# Shaping an antibody Fv against ClpS

The target is ClpS, the ATP-dependent Clp protease adapter protein of the Rhizobium/Agrobacterium group: MSDNETNLKPKLKIKPKLERPKLHKVILINDDYTPRDFVTLVLKAVFYMSEETGYRMMMTAHKLGTCVILVCAHDIAETKAKEATDLGKEAGFPLMFTTEPEE

The starting antibody Fv: VH: QVQLVQSGPEVKKPGTSMKISCKASGFTFTKLAIQWVRQARGQRLEWIGWIYAKDGKTNYAQKFQERVTITRDMSTSTAYMELSSLRSEDTAVYYCAAYIPSEGDKYYWGQGTLVTVSS VL: DIQMTQSPSSLSASVGDRVTITCRASQSIYSLLNWYQQKPGRAPKLLIYAASRLQSGVPSRFSGSGSGTDFTLTISSLQPEDFATYYCQQYLSGRYTFGQGTKLEIK

In silico complex, binder last:
């Protein structure tokens, strides 16, 4: 009699051929014109940071010139960087987020 | 300390243009965004536009887009605002102001320049 | 452009009163709002930024609150030197816009 646990023999495990995706940094570039609380707002809205974390990352970019915001897959990094940069453009500020490979 | 000093009052006839200056001191000029705001008697403050001192890029309010030109001179640390085709409705006090994020989001205002447009 | 509407247009109050001035934005500006005080013949003076943060050197009787579209400036105990016109101003957009102002008169 079959047992109640159908241990499905075809564990259809298609093991995709995983290449380790090259991760990319999203980098906030400091500028001298964009209001600091606008930068913090973008970090909260696009990167889902708390107020405190967003402020801290904005201040890191202010003090050091740049701040790494996120490390993720290439397509996600580019999407997020563009989204954040476009918020600045829409507002008329020179706000810039860029990407580069993590090496 | 940051100071913004504007040129003196002007009396102009309709149809002419005016150009007022705003000299900045006490801060690195290339780090300033200089904006222009006006206020007619009894009216609200009106934003006109701004200039990024480093590259000279400007942004104008739609109302003024066709008549205003904002420029700067890096050698004298001075911003200029020129308004053409003057009308009596342009009579106002014109202010320059600078926002400085690197000084804790500080705003500095010039003393204002009265421009009177009358025939 | 983002429209800023203040209420009331004018207000009379006595020394010691609690005064409240409101500002409404035509769309959400989150907390990107300044409050200014302007006395006759003078440039505006920043009182409050980020809707609720007190600018350095401004007396603690001034406070701001609100987010989104509705904002309030409060003076907890009115002083004679507070006779002025008060303006809100949004900075979500770099095309800044100001409210029409609230003239505060001391009775």
């Amino acid at each position: 009699m079959s047992d109640n646990e159908t241990n499905l023999k075809p564990k259809l495990k298609i093991k995709p051929k995983l290449e380790r995706p090259k991760l990319h940094k999203v980098i906030l570039i400091n500028d001298d014109y964009t209001p600091r609380d606008f930068v913090t707002l973008v970090l909260k809205a696009v990167f889902y940071m708390s107020e405190e974390t967003g402020y801290r990352m904005m201040m890191t970019a202010h003090k050091l010139g740049t701040c790494v915001i996120l490390v993720c897959a290439h397509d996600i990094a580019e999407t997020k960087a563009k989204e954040a940069t476009d918020l600045g453009k829409e507002a008329g500020f020179p706000l810039m987020f860029t990407t580069e490979p993590e090496e | 300390q940051v100071q913004l000093v504007q040129s003196g009052p002007e009396v102009k006839k309709p149809g002419t243009s005016m150009k007022i200056s705003c000299k900045a001191s006490g801060f690195t000029f290339t780090k300033l965004a200089i904006q222009w705001v006006r206020q007619a008697r009894g009216q609200r403050l009106e934003w006109i536009g701004w200039i990024y001192a480093k590259d000279g890029k400007t942004n104008y309010a739609q109302k003024f887009q066709e008549r205003v030109t904002i420029t700067r001179d890096m050698s004298t640390s001075t911003a200029y605002m020129e308004l053409s085709s003057l009308r009596s409705e342009d009579t106002a006090v014109y202010y320059c102001a600078a926002y400085i994020p690197s000084e804790g989001d500080k705003y500095y205002w010039g003393q204002g320049t009265l421009v009177t447009v009358s025939s | 452009d983002i429209q800023m509407t203040q209420s009331p247009s004018s207000l009379s109050a006595s020394v010691g009163d609690r005064v409240t001035i409101t500002c409404r934005a035509s769309q959400s500006i989150y907390s990107l709002l300044n409050w200014y005080q302007q006395k006759p013949g003078r440039a505006p003076k920043l009182l409050i930024y980020a809707a609720s943060r007190l600018q350095s050197g401004v007396p603690s009787r001034f406070s701001g609150s609100g987010s989104g579209t509705d904002f309030t400036l409060t003076i907890s105990s009115l002083q004679p030197e507070d006779f002025a016109t008060y303006y809100c101003q949004q900075y979500l957009s770099g095309r800044y816009t100001f409210g029409q102002g609230t003239k505060l008169e001391i009775k």

The site on ClpS includes a loop from Asp32 to Pro35 and the following helix, which carries Arg36, Asp37, Phe38, Leu41 and Ala45. Nearby lie the helical residues His62, Leu87, Glu90 and Ala91, and a loop from Gly92 to Pro94.

Antibody residues are marked VH or VL and numbered sequentially along each chain; unmarked residues belong to ClpS. Each design is compared with its parent, the best design so far. All structures and binding effects here are computed predictions, not laboratory measurements.

## The VL loops and their VH neighbors

Problem: VL framework Tyr49 grazes Asp37. In CDR-L3, VL Gly94 makes a backbone hydrogen bond with Ala91, and VL Tyr96 brushes Phe93. What follows from mutating VL tyrosine 49 to proline, glycine 94 to alanine and tyrosine 96 to arginine?

Solution: By the model, this design is far more likely to bind, and it becomes the parent. VL Ala94 rests on Ala91 and bonds backbone to backbone with Glu90, while VL Arg96 hydrogen-bonds to Ala91's backbone. Some packing is lost elsewhere, but VL Ala50 and VL Arg53 settle against Asp37, the arginine forming a salt bridge. Anchoring at both places may explain the gain, though no single mutation can be credited.

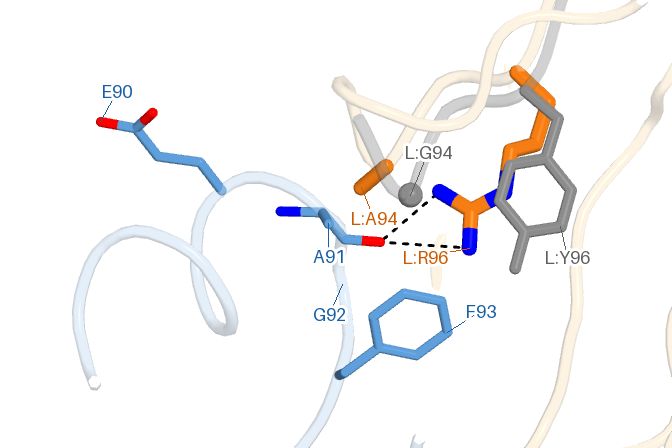
VL glycine 94 to alanine and tyrosine 96 to arginine near Glu90, Ala91 and Phe93, with old side chains gray, new ones orange and ClpS blue. Each close-up shows one of several predicted models, with close polar atoms joined by dashes; only those that persist from model to model count as bonds in the text.

Problem: VL Ala50, in CDR-L2, touches Asp37, and VL Ala94 meets Glu90 and Ala91. How do VL alanine 50 to arginine and alanine 94 to histidine fare?

Solution: Predicted binding becomes far less likely, so the parent stays. VL His94 keeps the Glu90 backbone bond. VL Arg50 forms a salt bridge with Glu51 but approaches Lys44, so repulsion between positive charges may contribute.

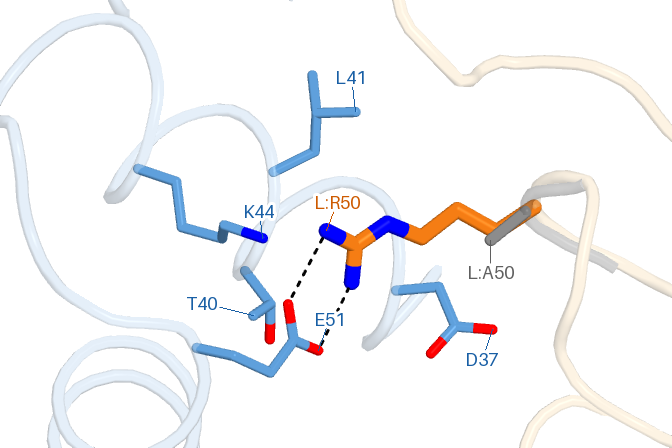
VL alanine 50 to arginine among Asp37, Leu41, Lys44 and Glu51.

Problem: VH Ala53, in CDR-H2, skims Tyr33, while VL Ala50 and VL Arg53 hold Asp37. What about VH alanine 53 to arginine with VL alanine 50 to glycine and VL arginine 53 to histidine?

Solution: The model finds binding less likely. VH Arg53 pairs with Asp32, but VL Gly50 hardly reaches Asp37 and VL His53 has no lasting contact. The new salt bridge apparently cannot make up for loosening Asp37.

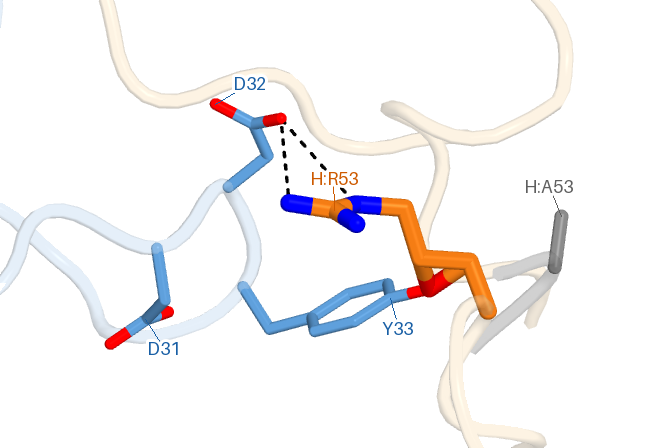
VH alanine 53 to arginine beside Asp31, Asp32 and Tyr33.

Problem: VL Ser31, in CDR-L1, lightly touches Leu41. Does VL serine 31 to glycine matter?

Solution: The prediction is about unchanged, and serine stays. Glycine also just grazes Leu41, suggesting that the serine side chain contributes little.

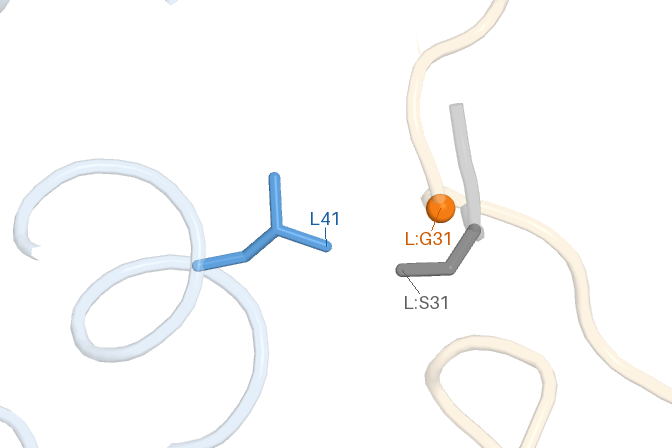
VL serine 31 to glycine next to Leu41.

Problem: VL Arg53, in CDR-L2, lies against Asp37 in a salt bridge. What does VL arginine 53 to lysine do?

Solution: This design is less likely to bind, by the model. Lysine keeps the Asp37 bridge and adds one to Glu51, so the contacts do not explain the loss. Arginine's flat guanidinium group may meet the carboxylate with better geometry.

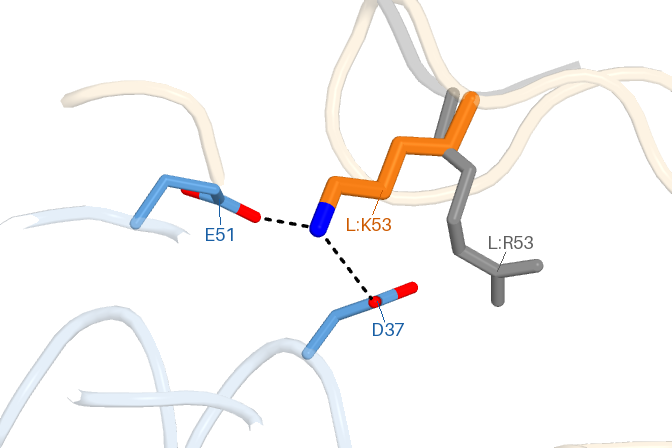
VL arginine 53 to lysine with Asp37 and Glu51.

## Around Tyr33, Pro35 and the adjoining helix

Problem: VH Tyr52, in CDR-H2, contacts Tyr33 and Pro94 and hydrogen-bonds to Gly92's backbone. VL Ser31 brushes Leu41, and VL Leu32 sits against Phe38 and Leu41. What comes of VH tyrosine 52 to glycine with VL serine 31 to arginine and VL leucine 32 to tyrosine?

Solution: The model rates binding far less likely. It cannot place the antibody reliably, leaving no new contacts to interpret. Removing the side chain at VH 52 plausibly costs packing, but either VL mutation could share the blame.

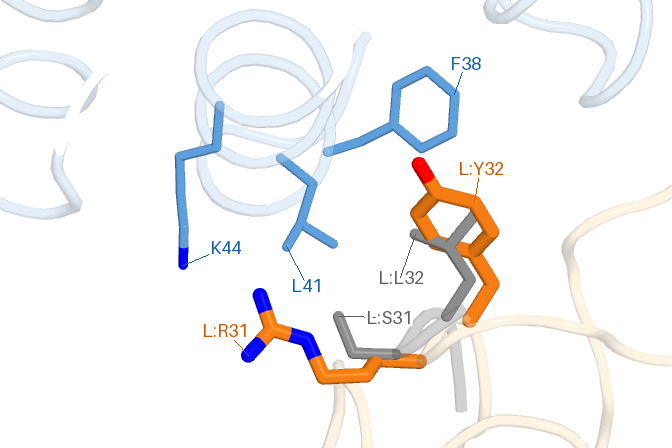
VL leucine 32 to tyrosine and serine 31 to arginine near Phe38, Leu41 and Lys44.

Problem: VH Tyr99, in CDR-H3, rests on Pro35, and VL Tyr91, in CDR-L3, on Phe38 and Phe93. How do VH tyrosine 99 to leucine and VL tyrosine 91 to phenylalanine compare?

Solution: Binding is predicted to be more likely, and both mutations enter the parent. VH Leu99 keeps Pro35 and VL Phe91 keeps Phe38. VL Tyr30 also reaches Leu41, and VH Asp105 bonds to Asp37's backbone. Each mutation removes a hydroxyl, which may suit these nonpolar partners, but neither is tested alone.

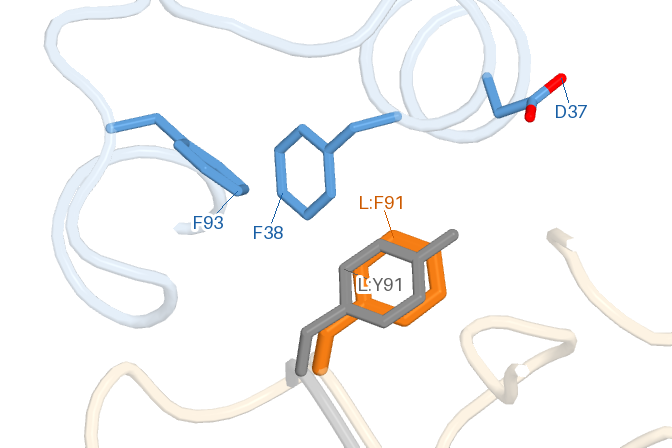
VL tyrosine 91 to phenylalanine beside Asp37, Phe38 and Phe93.

Problem: In this parent, VL Arg53 still pairs with Asp37. How does VL arginine 53 to lysine fare here?

Solution: Again the model makes binding less likely. Lysine retains both packing and salt bridge, which suggests that positive charge alone does not reproduce arginine's fit.

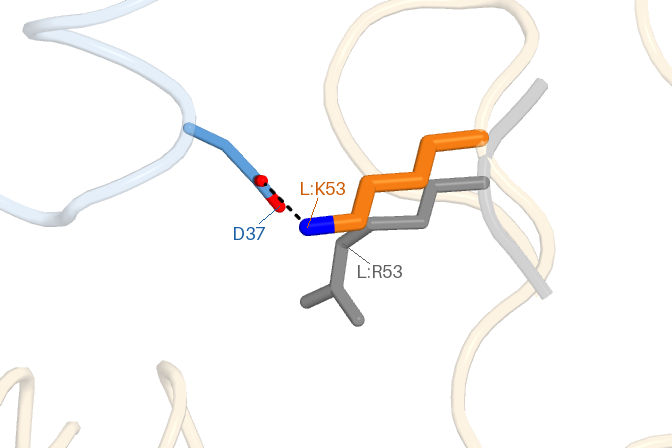
VL arginine 53 to lysine facing Asp37.

Problem: VH Lys54, in CDR-H2, only skims Tyr33. What is the effect of VH lysine 54 to leucine?

Solution: Modelled binding is about as likely as before, and lysine stays. Leucine is just as loosely engaged with Tyr33, so its nonpolar surface probably goes unused.

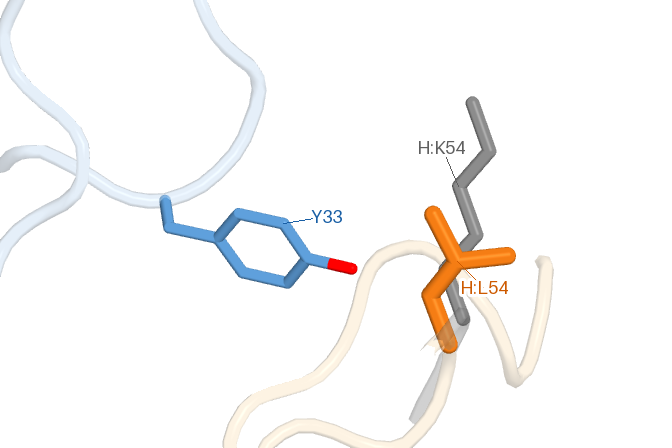
VH lysine 54 to leucine near Tyr33.

Problem: VL Leu32 contacts Phe38 and Leu41, VL Ala50 touches Asp37, and VL Arg96 bonds to Ala91's backbone. What happens with VL leucine 32 to valine, alanine 50 to arginine and arginine 96 to methionine?

Solution: The design is far less likely to bind, by the model. VL Val32 loses the nonpolar packing, and VL Met96 makes no stable contact. VL Arg50 bridges to Asp37 while VL Arg53 lets go, so the added arginine seems merely to displace an existing partner.

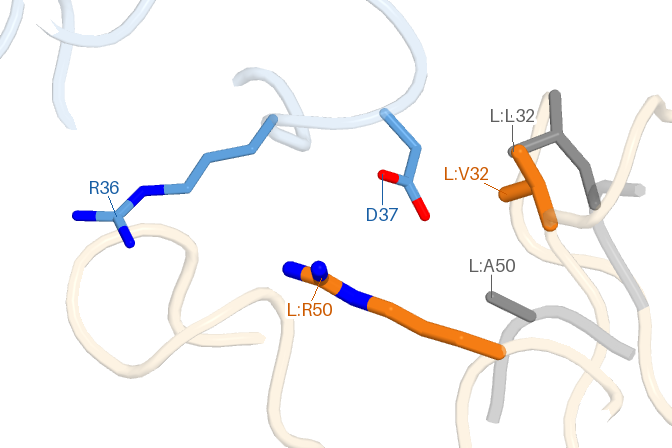
VL alanine 50 to arginine and leucine 32 to valine by Arg36 and Asp37.

## CDR-L3 and the surrounding VL surface

Problem: VL Arg53 holds Asp37, and VL Ser93, in CDR-L3, brushes Glu90 and Ala91. What do VL arginine 53 to serine and serine 93 to asparagine bring?

Solution: The predicted likelihood of binding falls. VL Asn93 remains peripheral, while VL Ser53 scarcely reaches Asp37 and VL Tyr30 leaves Leu41. The missing salt bridge is the likeliest cause.

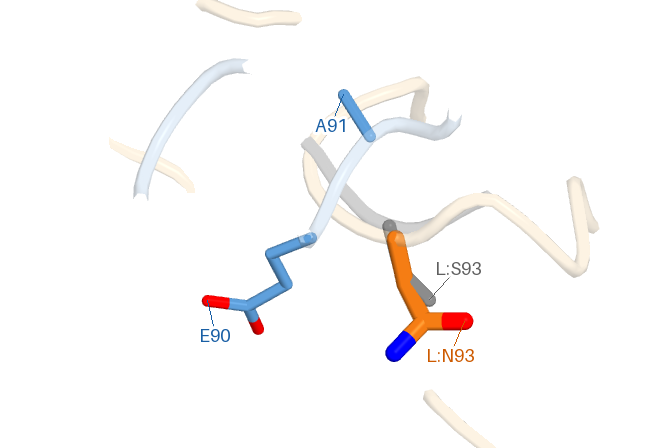
VL serine 93 to asparagine alongside Glu90 and Ala91.

Problem: VL Ala94 lies on Ala91 and shares a backbone hydrogen bond with Glu90. What follows from VL alanine 94 to tyrosine?

Solution: The model sees little difference, and alanine stays. Tyrosine preserves both contacts, consistent with a position that works mainly through its backbone.

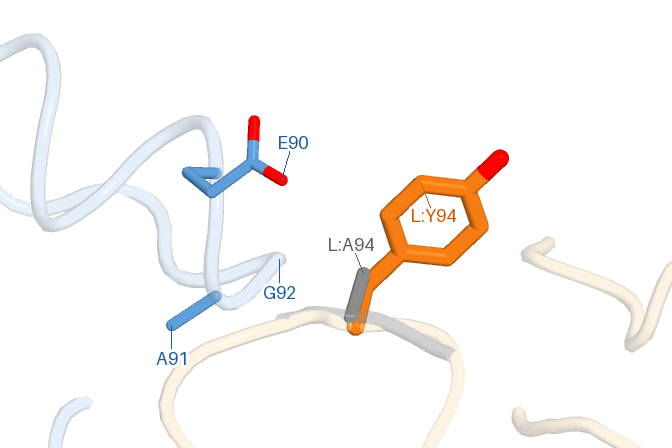
VL alanine 94 to tyrosine with Glu90, Ala91 and Gly92.

Problem: VL Tyr30, in CDR-L1, covers Leu41 and Ala45, while VL Leu92 grazes Leu87, Glu90 and Ala91. How about VL tyrosine 30 to tryptophan and leucine 92 to aspartate?

Solution: Predicted binding holds level, and the parent stands. VL Trp30 covers the same residues, and VL Asp92 hardly engages Glu90 or Ala91. Either aromatic side chain appears adequate at VL 30.

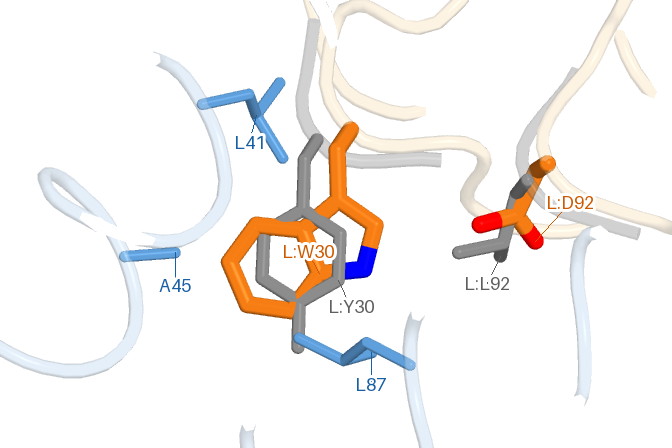
VL tyrosine 30 to tryptophan and leucine 92 to aspartate near Leu41, Ala45 and Leu87.

Problem: VL Ser31 skims Leu41, VL Arg53 pairs with Asp37, and VL Arg96 bonds to Ala91. What results from VL serine 31 to arginine, arginine 53 to threonine and arginine 96 to tyrosine?

Solution: In the model, binding is far less likely. VL Arg31 gains a salt bridge with Glu51, but VL Thr53 disengages, VL Tyr96 merely brushes Phe93, and VL Ala94 loses its Glu90 bond. Releasing both anchoring regions probably outweighs the new bridge.

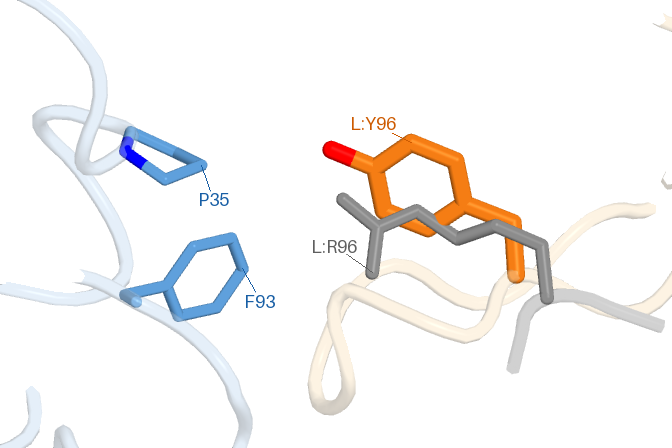
VL arginine 96 to tyrosine near Pro35 and Phe93.

## The VH loops and the Asp37 helix

Problem: VH Thr30, in CDR-H1, bonds to Tyr33 through its backbone. In CDR-H3, VH Ser102 grazes Arg36 and His62, and VH Gly104 grazes Arg36. What do VH threonine 30 to isoleucine, serine 102 to glutamate and glycine 104 to aspartate do?

Solution: The model rates this design about equal to the parent, which stays. VH Ile30 keeps the backbone bond, and VH Asp104 forms a salt bridge with Arg36. VH Glu102 touches His62 but nears the negative Asp32, so attraction and repulsion may cancel.

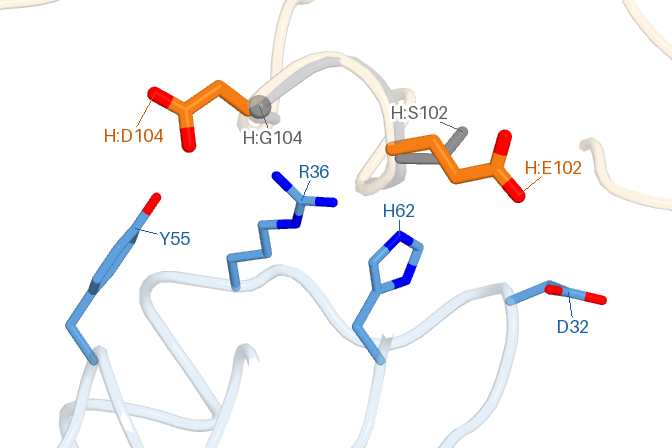
VH serine 102 to glutamate and glycine 104 to aspartate among Asp32, Arg36 and His62.

Problem: VH Trp50, in CDR-H2, contacts Phe93, and VL Leu32 contacts Phe38 and Leu41. What comes of VH tryptophan 50 to leucine with VL leucine 32 to tryptophan?

Solution: Binding is predicted to be about equally likely, and neither mutation is kept. VL Trp32 extends to Val42 and Ala45, but VH Leu50 loses contact and VL Tyr30 leaves Leu41. The packing gains and losses may offset each other.

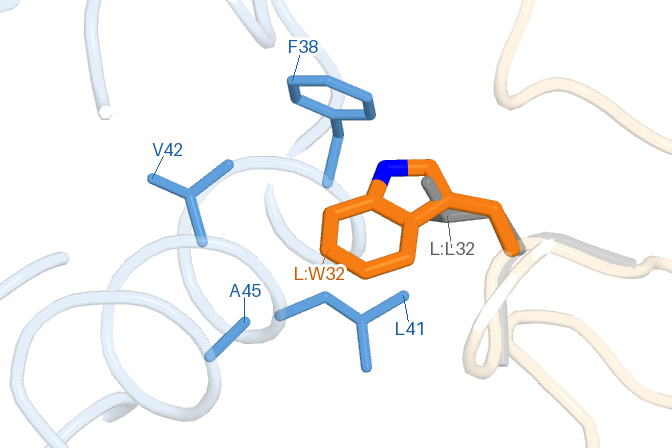
VL leucine 32 to tryptophan with Phe38, Leu41, Val42 and Ala45.

Problem: VL Arg53 meets Asp37 through packing and charge. What does VL arginine 53 to asparagine change?

Solution: It leaves the antibody less likely to bind, by the model. Asparagine touches and hydrogen-bonds to Asp37, while VL Tyr30 slips off Leu41. A short, neutral amide seems an incomplete substitute for guanidinium.

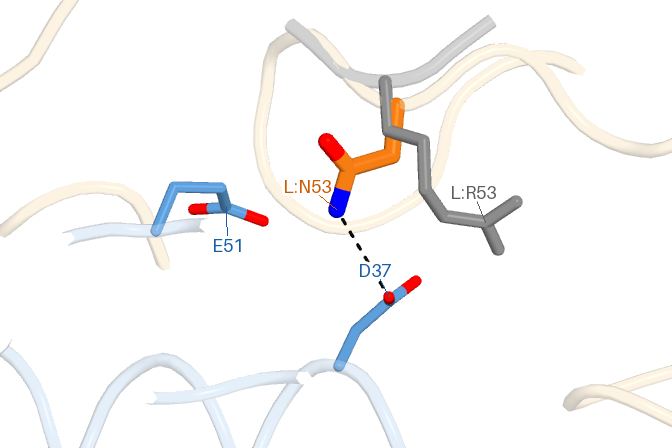
VL arginine 53 to asparagine near Asp37 and Glu51.

Problem: VH Tyr52 lies against Tyr33 and Pro94 and bonds to Gly92's backbone. How does VH tyrosine 52 to arginine fare?

Solution: The model finds binding more likely, and the mutation is kept. Arginine retains the Tyr33 and Pro94 packing without the Gly92 bond, and the backbone of VH Lys54 bonds to Tyr33. That bond also appears in designs that gain nothing, so the contacts explain little. A cation–π attraction to the Tyr33 ring is one possibility.

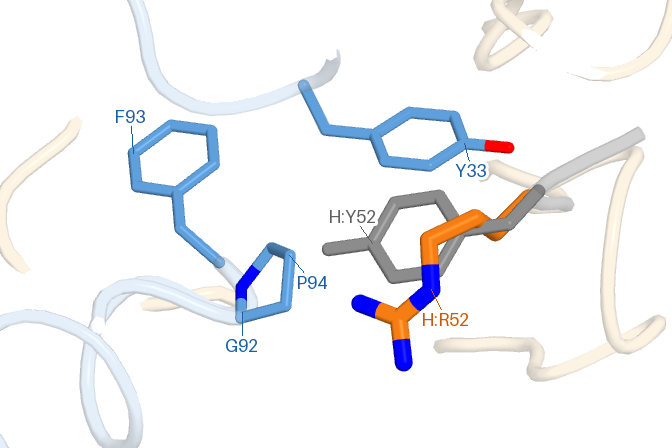
VH tyrosine 52 to arginine beside Tyr33, Gly92 and Pro94.

## The whole interface

This last design is the best overall and, by the model, far more likely to bind than the start. It carries VH Arg52 and Leu99 with VL Pro49, Phe91, Ala94 and Arg96: VH: QVQLVQSGPEVKKPGTSMKISCKASGFTFTKLAIQWVRQARGQRLEWIGWIRAKDGKTNYAQKFQERVTITRDMSTSTAYMELSSLRSEDTAVYYCAALIPSEGDKYYWGQGTLVTVSS VL: DIQMTQSPSSLSASVGDRVTITCRASQSIYSLLNWYQQKPGRAPKLLIPAASRLQSGVPSRFSGSGSGTDFTLTISSLQPEDFATYYCQQFLSARRTFGQGTKLEIK

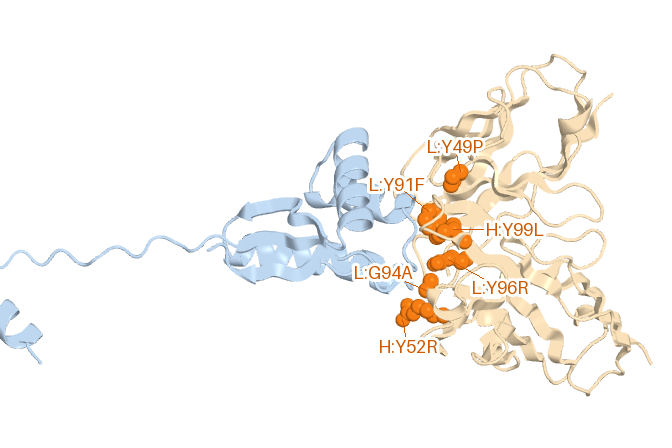
The final complex, with ClpS pale blue, the antibody pale orange and side chains that differ from the start as orange spheres.

The predictions favor three arginines: at VL 53 against Asp37, at VL 96 against the Ala91 backbone, and at VH 52 against Tyr33 and Pro94. Single mutations support VL 53 and VH 52, whereas the case for VL 96 rests on combinations. Around them, the favored design offers largely nonpolar packing, with VH Leu99 on Pro35, VL Phe91 and VL Leu32 on Phe38, and an aromatic VL 30 over Leu41 and Ala45. VL 94 supplies a backbone bond to Glu90 with either alanine or tyrosine.

The predictions argue against replacing VL Arg53, even with lysine. From combined mutations alone, they also caution against arginine or glycine in place of VL Ala50, and against shrinking VH 52 to glycine or VL 32 to valine. Extra salt bridges to Asp32, Arg36 or Glu51 bring no net predicted gain in the designs that form them.